User: The target is a Mur ligase domain-containing protein from Desulfosarcina, possibly just one domain: MYLKKYHIHFVGIGGIGMSGIAELLLNLGYRVSGSDVKASDITVNLARLGGIIHIGHRAEQIVDADVVVVSSAIDRQNPEVSAARQAAIPVIPRAEM

The starting antibody Fv is: VH: QVQLVQSGAEVKKPGSSVKVSCKASGGTFSNIIISWVRQAPGQGLEWMGWINASDGATNYAQKFQGRVIITADESSNTAYMELNSLKSEDTAVYYCAKYSIDFGRSGSGQIVWFLDIWGQGTMVTVSS VL: DIVLTQTPLSLPVSLGDQASISCRSSQSRLYSNANNNLHWYLQKPGQSPKLLIYKVSNRASGVPDRFSGSGSGTDFTLKISRVEAEDLGVYFCSQVGRNLPTTFGAGTKLELK

In silico complex, binder last:
Amino acid sequence: MYLKKYHIHFVGIGGIGMSGIAELLLNLGYRVSGSDVKASDITVNLARLGGIIHIGHRAEQIVDADVVVVSSAIDRQNPEVSAARQAAIPVIPRAEM
Amino acid sequence: QVQLVQSGAEVKKPGSSVKVSCKASGGTFSNIIISWVRQAPGQGLEWMGWINASDGATNYAQKFQGRVIITADESSNTAYMELNSLKSEDTAVYYCAKYSIDFGRSGSGQIVWFLDIWGQGTMVTVSS
Amino acid sequence: DIVLTQTPLSLPVSLGDQASISCRSSQSRLYSNANNNLHWYLQKPGQSPKLLIYKVSNRASGVPDRFSGSGSGTDFTLKISRVEAEDLGVYFCSQVGRNLPTTFGAGTKLELK
Repeated sequence: MYLKKYHIHFVGIGGIGMSGIAELLLNLGYRVSGSDVKASDITVNLARLGGIIHIGHRAEQIVDADVVVVSSAIDRQNPEVSAARQAAIPVIPRAEM
Repeated sequence: QVQLVQSGAEVKKPGSSVKVSCKASGGTFSNIIISWVRQAPGQGLEWMGWINASDGATNYAQKFQGRVIITADESSNTAYMELNSLKSEDTAVYYCAKYSIDFGRSGSGQIVWFLDIWGQGTMVTVSS
Repeated sequence: DIVLTQTPLSLPVSLGDQASISCRSSQSRLYSNANNNLHWYLQKPGQSPKLLIYKVSNRASGVPDRFSGSGSGTDFTLKISRVEAEDLGVYFCSQVGRNLPTTFGAGTKLELK
């Protein structure tokens, strides 16, 4: 029987606070995905660790997420946040982590 | 440290509606997820649904779908639970509670959710 | 659709006794890196439920070490090594599922003989 990895999706994953948490979760064996408006050394490193990184914000990026983590800078009309809301996927701030 | 303070007790007639408020104070309010749980006299705890207080996203328990409306006013940090078409079996204490998440700092490396902070409860009595 | 079955439903004790409360979950492990999402609450008379133990075995802040939790898979246990008067009340186990539906056991009333 296939067991699912718990999936955390970060909106704005390349931020220093967000990326630190994402790296910790990757090292603990969680499935991590995230988005950012631009690539950086941070997002490259996260991809190297096995993170699924997207450049740009698109609704389909939250596929199969169990939780969506946002920074305070993320617009309420962000397509990932809107998709999470429609799918009843919990959206929490980084500070809650 | 978030605190949850609920509105006062209510006495209602069958067929009417009740709207209970839950005000969050202290700590960060962005994307706080508030659950509503009820407890009939002498009975256990029954989950009704949750709301993300900042964007209004909801998830309702199937039993209450169509009868419960959970809303939030971000500007006042207040969530509301409205239960319609009241019956005597809706007599209960209604609690709001906040979900918290643990990312495994407690030694297992697991991510879990739990209701940590609870309001004081609101007694709703439905009598003819 | 998680069902939590608590046993016993009533547990009469004398002060100083050891107490043991069981919770069985209908849900098996769903996540390869998640294992134990079972929590315990105590509701004292006239009060709101309060978190006692989260993630099977982790005591909430301020909870004395006479409380311990254990278990894995579908079978979980709460133990009180020496019951004190302040421990009386109703104990609920709880699980939070994907997208946060929350389930409670029916409760175990810890009461004096």

Where does it sit?

Reply: It covers the target's N-terminal stretch around K4 and Y6, the loop carrying D66, and the C-terminal region from R85 to M97. All structures and binding effects here are inferred by computation, not observed. Numbering is sequential along each chain. Antibody residues are marked heavy or light, and unmarked residues are the target's.

User: In CDR-L1, light S32 makes a backbone hydrogen bond with K4, while light N33 has no steady contact. Which way does light S32E/N33T move binding?

Reply: Upward: predicted binding improves, and this becomes the parent. The glutamate keeps the backbone bond, lies against L3, K4 and K5, and forms a salt bridge with K5. The threonine makes no steady contact. An acid plausibly suits this lysine-rich stretch, though neither mutation is tested alone.

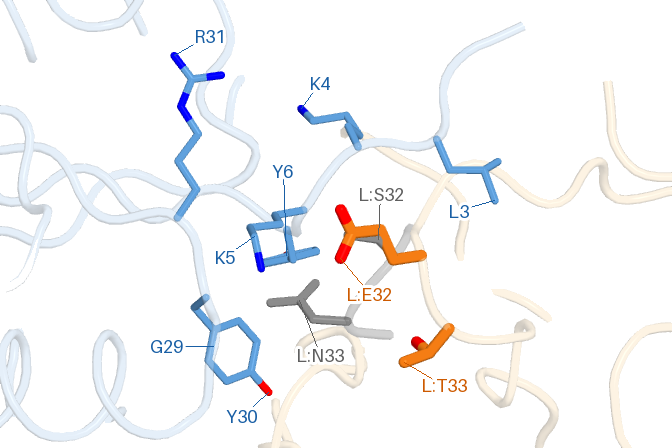
Light S32E/N33T near K4 and K5, with old side chains gray, new ones orange and target residues blue. Throughout, dashed lines are the polar contacts of just the one model drawn; the discussion ignores those that don't recur across predictions.

User: Heavy I33 in CDR-H1 rests on P90, and light E32 pairs with K5. Does heavy I33Y/light E32S strengthen or weaken binding?

Reply: Neither; predicted binding stays about the same, and the parent stays. The tyrosine keeps P90 and takes over heavy N52's hydrogen bond to the V91 backbone, while the serine gives up the salt bridge. The effects may cancel.

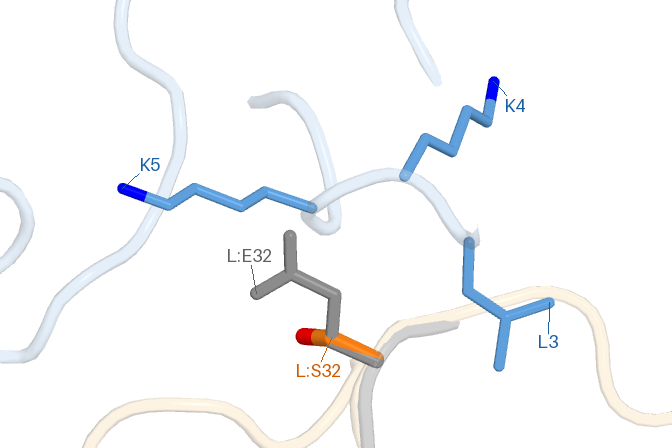
Light E32S beside L3, K4 and K5.

User: Light R98 in CDR-L3 sits near K4, forms a salt bridge with D66 and hydrogen-bonds to the D64 and A65 backbone. Is binding lost with light R98H?

Reply: Yes, predicted binding declines sharply. Histidine still hydrogen-bonds to D66, but the salt bridge and backbone bonds go. Arginine's reach and charge seem to outweigh any repulsion from K4.

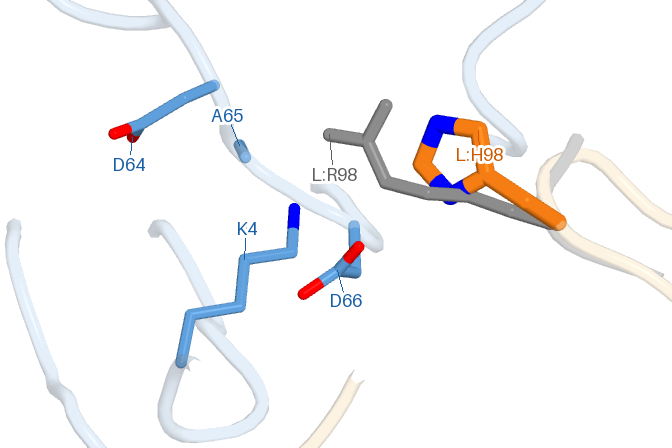
Light R98H with K4, D64, A65 and D66.

User: Heavy N59 touches A88. Light Y31 lies against K4, K5 and Y6 and hydrogen-bonds to D66. Which direction does heavy N59D/light Y31W take?

Reply: Steeply downward in the prediction, with no reliable placement of the antibody. Tryptophan lacks the tyrosine hydroxyl and aspartate puts charge beside an alanine, so either could be responsible.

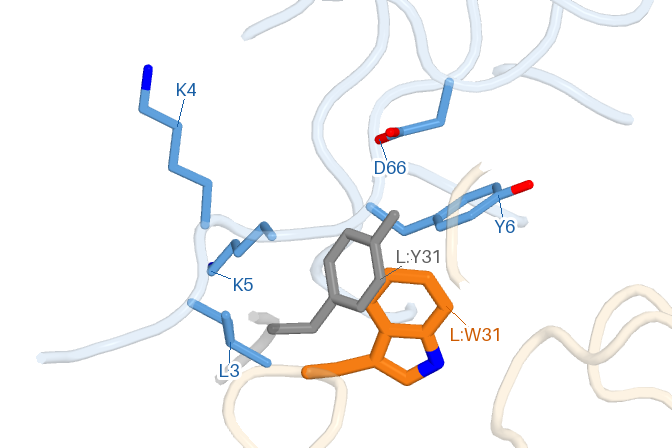
Light Y31W near K4, Y6 and D66.

User: Heavy W113 in CDR-H3 covers P90 and I92 and hydrogen-bonds to Y6, while light E32 pairs with K5. Is heavy W113L/light E32I stronger or weaker?

Reply: Predicted to be much weaker, and its position on the target is uncertain. Losing a broad ring and a charge together may cost too much.

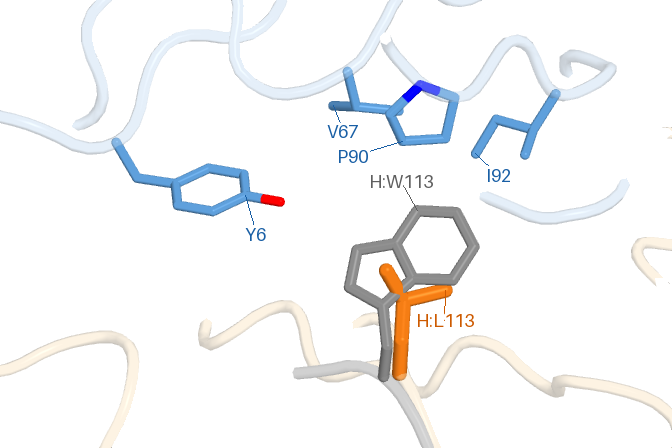
Heavy W113L by Y6, P90 and I92, overlaid on the parent's pose.

User: Light E32 contacts L3, K4 and K5. Is binding lost with light E32Y alone?

Reply: Yes, modelled binding declines. The tyrosine lies against K4 and Y6 and hydrogen-bonds to D66, but the K5 salt bridge and both CDR-L1 backbone bonds to K4 disappear. The ring probably shifts the loop.

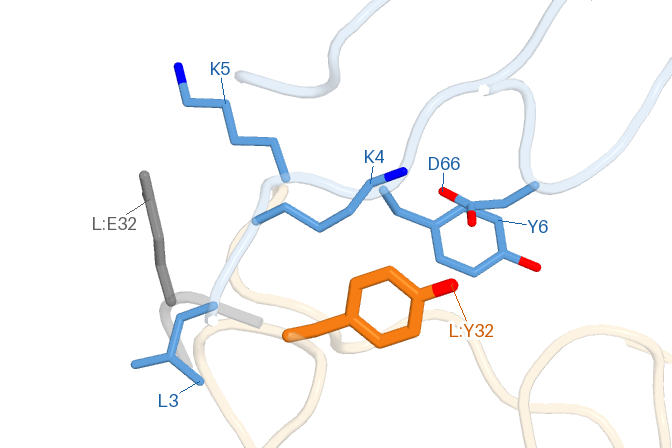
Light E32Y near K4, Y6 and D66, with the parent overlaid on the new pose.

User: Heavy I111 touches Y6, I8 and Y30, and light L30 pairs its backbone with K4. Which way does heavy I111P/light L30Y go?

Reply: No real change is predicted, so the parent stays. Proline keeps Y6 and Y30, and heavy F103 picks up I8. The tyrosine retains the K4 bond, which needs only its backbone.

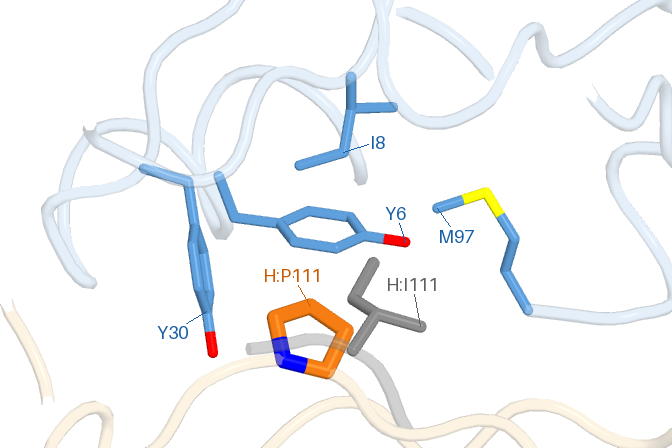
Heavy I111P with Y6, I8 and Y30.

User: Light Y31 and light R98 both bond to D66. Does light Y31K/R98Y strengthen or weaken binding?

Reply: It is predicted to weaken it greatly, leaving no dependable pose. A ring and a positive charge both remain, which suggests that their placement matters.

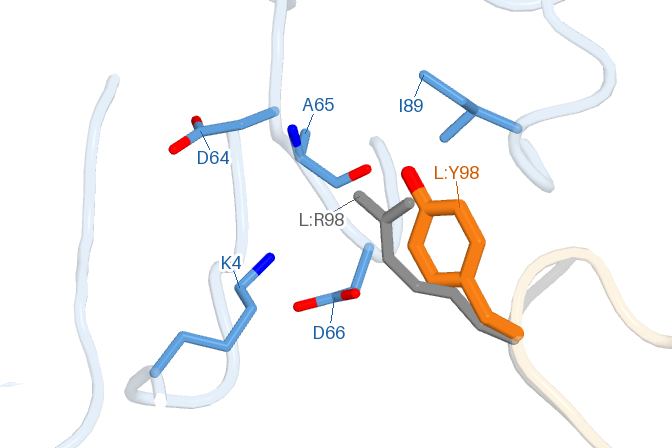
Light R98Y near D64, A65 and D66, overlaid on the parent's pose.

User: Heavy I33 rests on P90, and light N99 on A88. Is binding lost with heavy I33Y/light N99L?

Reply: No, predicted binding increases, making this the new parent. The tyrosine again covers P90 and bonds to the V91 backbone, while the leucine meets I89. Both plausibly suit this nonpolar loop, but their shares cannot be separated.

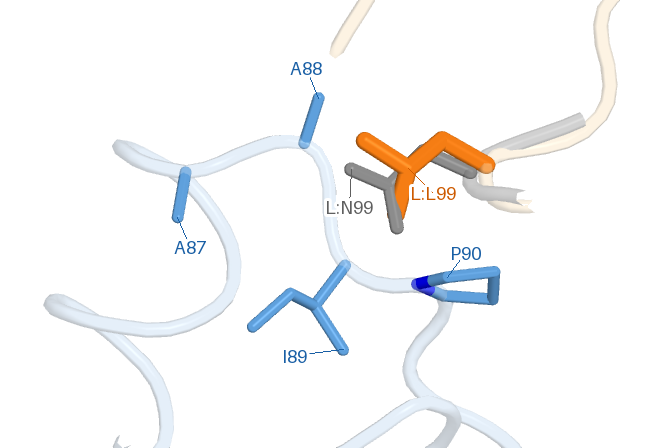
Light N99L beside A88, I89 and P90.

User: Heavy R105 in CDR-H3 only grazes L28. Which direction does heavy R105Y take?

Reply: Upward: computed binding improves, and the mutation is carried forward. The ring settles on L24 and L25, and the tyrosine hydrogen-bonds to the M97 backbone. This leucine-rich helix likely prefers an aromatic ring to a charge.

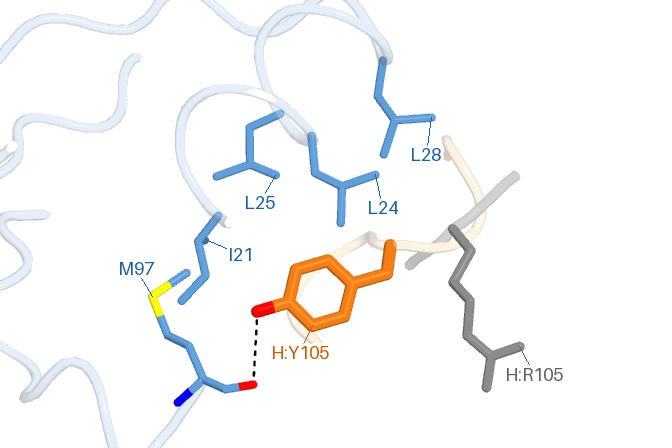
Heavy R105Y with L24, L25, L28 and M97.

User: Heavy Y105 now covers those leucines, and heavy G107 brushes L28. Is heavy Y105S/G107L stronger or weaker?

Reply: Much weaker, by prediction. The new leucine reaches L28, but the serine holds no steady contact, and heavy G104 loses its backbone bond to Y30. Removing the ring probably hurts, and replacing glycine may also strain the loop.

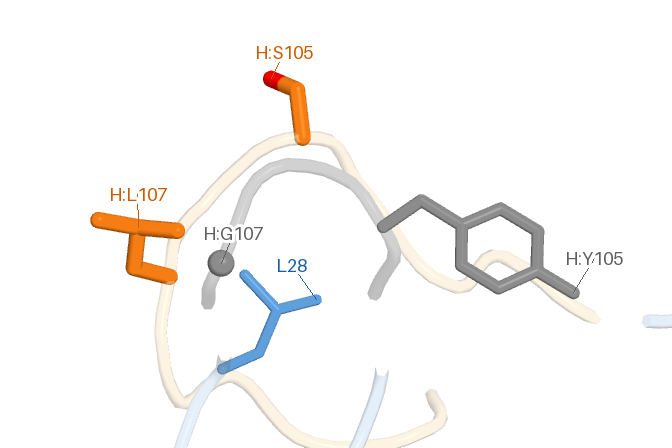
Heavy Y105S/G107L near L28, with the parent overlaid on the new pose.

User: Heavy F103 lies against I92, E96 and M97. Is binding lost with heavy F103Y?

Reply: No, predicted binding is preserved, and the parent stays. The ring keeps its contacts, and an added hydrogen bond to the E96 backbone brings no clear gain, perhaps because it only replaces one to water.

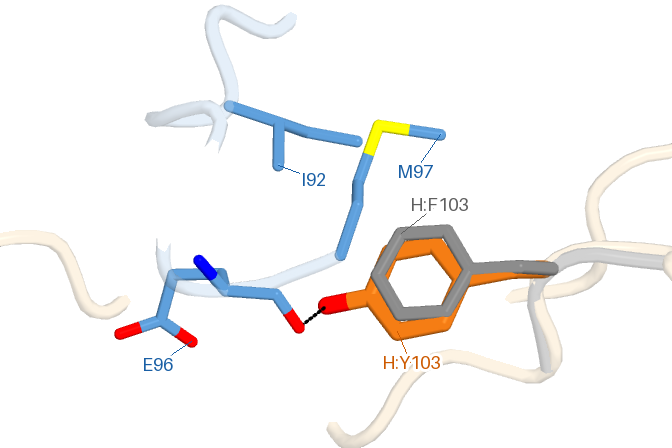
Heavy F103Y with I92, E96 and M97.

User: Heavy D55 in CDR-H2 forms a salt bridge with R85, and heavy Y105 touches L24, L25 and M97. Which way does heavy D55W/Y105M move binding?

Reply: Downward: predicted binding deteriorates. Tryptophan trades the salt bridge for contact with R76, V81 and V91, while methionine keeps only L24. Either change could explain it.

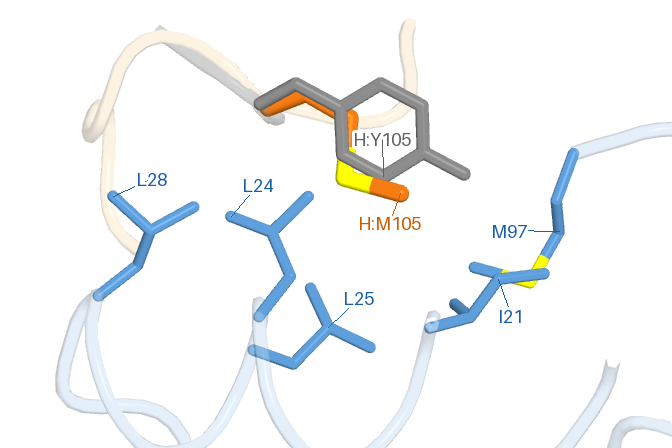
Heavy Y105M near L24, L25 and M97.

User: Heavy F103 touches I92, E96 and M97, and light Y31 touches K4, Y6 and D66. Does heavy F103M/light Y31M strengthen or weaken binding?

Reply: It is predicted to weaken it markedly. Heavy M103 contacts L25 and M97 but leaves I92 and E96. Light M31 hardly reaches L3 and has no bond to D66. Flexible chains seem poor substitutes for one or both rings.

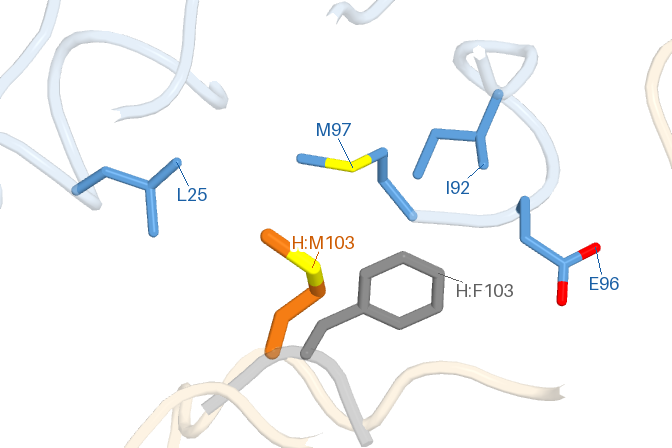
Heavy F103M with L25, I92, E96 and M97.

User: Heavy F103 leans on I92, E96 and M97, and light L100 on P90. Is binding lost with heavy F103H/light L100V?

Reply: Yes, computed binding falls steeply. Histidine bonds to the E96 and M97 backbone but leaves I92, and the shorter valine no longer holds P90. The new polar bonds apparently cannot replace the nonpolar contacts.

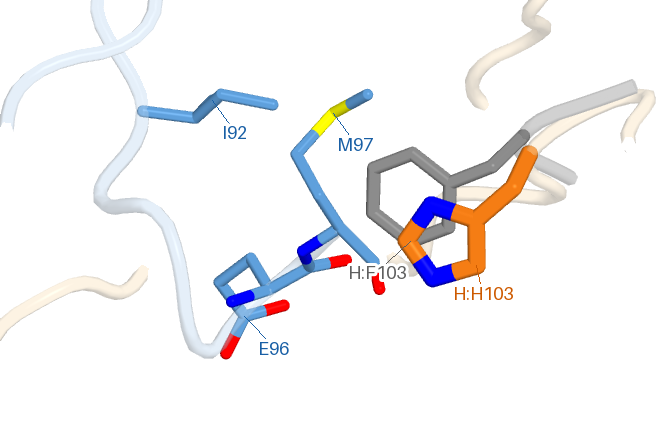
Heavy F103H with I92, E96 and M97.

User: In this parent, light R98 bonds to D66 and the A65 backbone. Which direction does light R98H take here?

Reply: Sharply downward again in the prediction. Histidine merely rests against D66, reinforcing the case for a long, positive side chain.

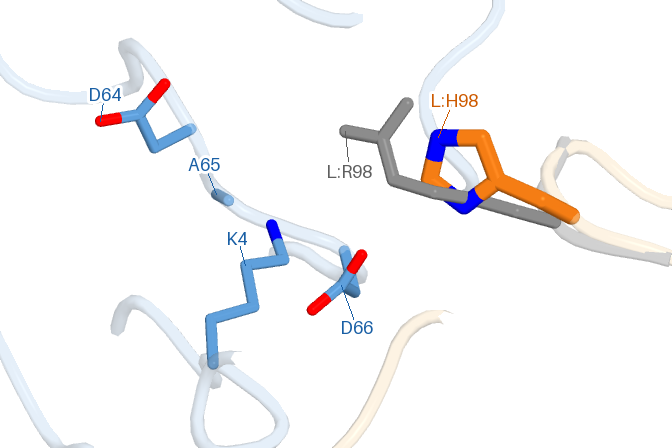
Light R98H near A65 and D66.

User: Heavy Y33 covers P90 and bonds to the V91 backbone. Is heavy Y33T stronger or weaker?

Reply: Predicted to be far weaker, with no trustworthy pose. Isoleucine serves here earlier without that bond, so threonine is probably too small or polar to cover P90.

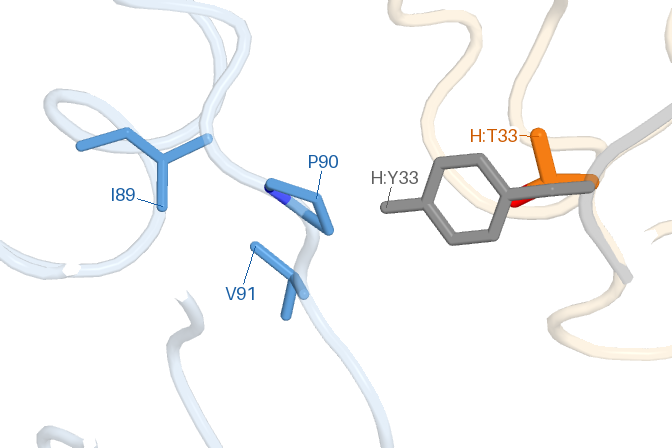
Heavy Y33T by P90 and V91, overlaid on the parent's pose.

User: Light L100 also touches P90. Is binding lost with light L100F?

Reply: Yes, predicted binding drops heavily. Phenylalanine still touches P90, so the local contacts don't explain it. Heavy G104 and heavy Q110 lose their backbone bonds to Y30, hinting that the extra bulk shifts the antibody.

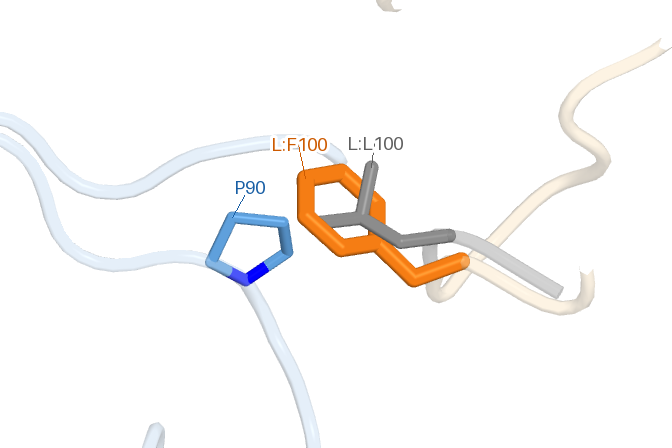
Light L100F against P90.

User: Which design is best overall?

Reply: The one carrying heavy I33Y/R105Y and light S32E/N33T/N99L. It has a confidently modelled interface and far better predicted binding than the start: VH: QVQLVQSGAEVKKPGSSVKVSCKASGGTFSNIYISWVRQAPGQGLEWMGWINASDGATNYAQKFQGRVIITADESSNTAYMELNSLKSEDTAVYYCAKYSIDFGYSGSGQIVWFLDIWGQGTMVTVSS VL: DIVLTQTPLSLPVSLGDQASISCRSSQSRLYETANNNLHWYLQKPGQSPKLLIYKVSNRASGVPDRFSGSGSGTDFTLKISRVEAEDLGVYFCSQVGRLLPTTFGAGTKLELK

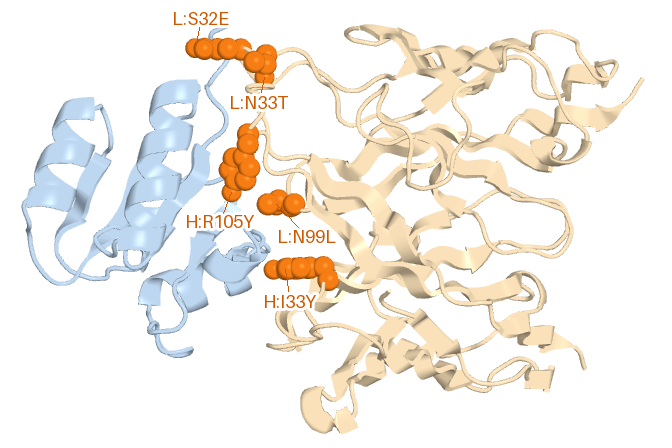
The final complex, with the target pale blue, the antibody pale orange and changed side chains as orange spheres.

User: What does this target want from a binder?

Reply: The predictions favor well-fitted nonpolar contact along I89, P90 and I92, supplied by leucines at light 99 and 100, tyrosine at heavy 33 and tryptophan at heavy 113. They favor tyrosine at heavy 105 against L24 and L25, and phenylalanine or tyrosine at heavy 103 by M97.

On the polar side, they favor arginine at light 98 and tyrosine at light 31 for D66, with CDR-L1 backbone bonds to K4. Glutamate suits light 32, though its K5 salt bridge is absent from the final model, and aspartate at heavy 55 complements R85.

They disfavor histidine at light 98, threonine at heavy 33, and bulky rings at light 32 or 100. The case for keeping light Y31, heavy D55 and heavy W113 is less certain, since each changes only alongside another mutation.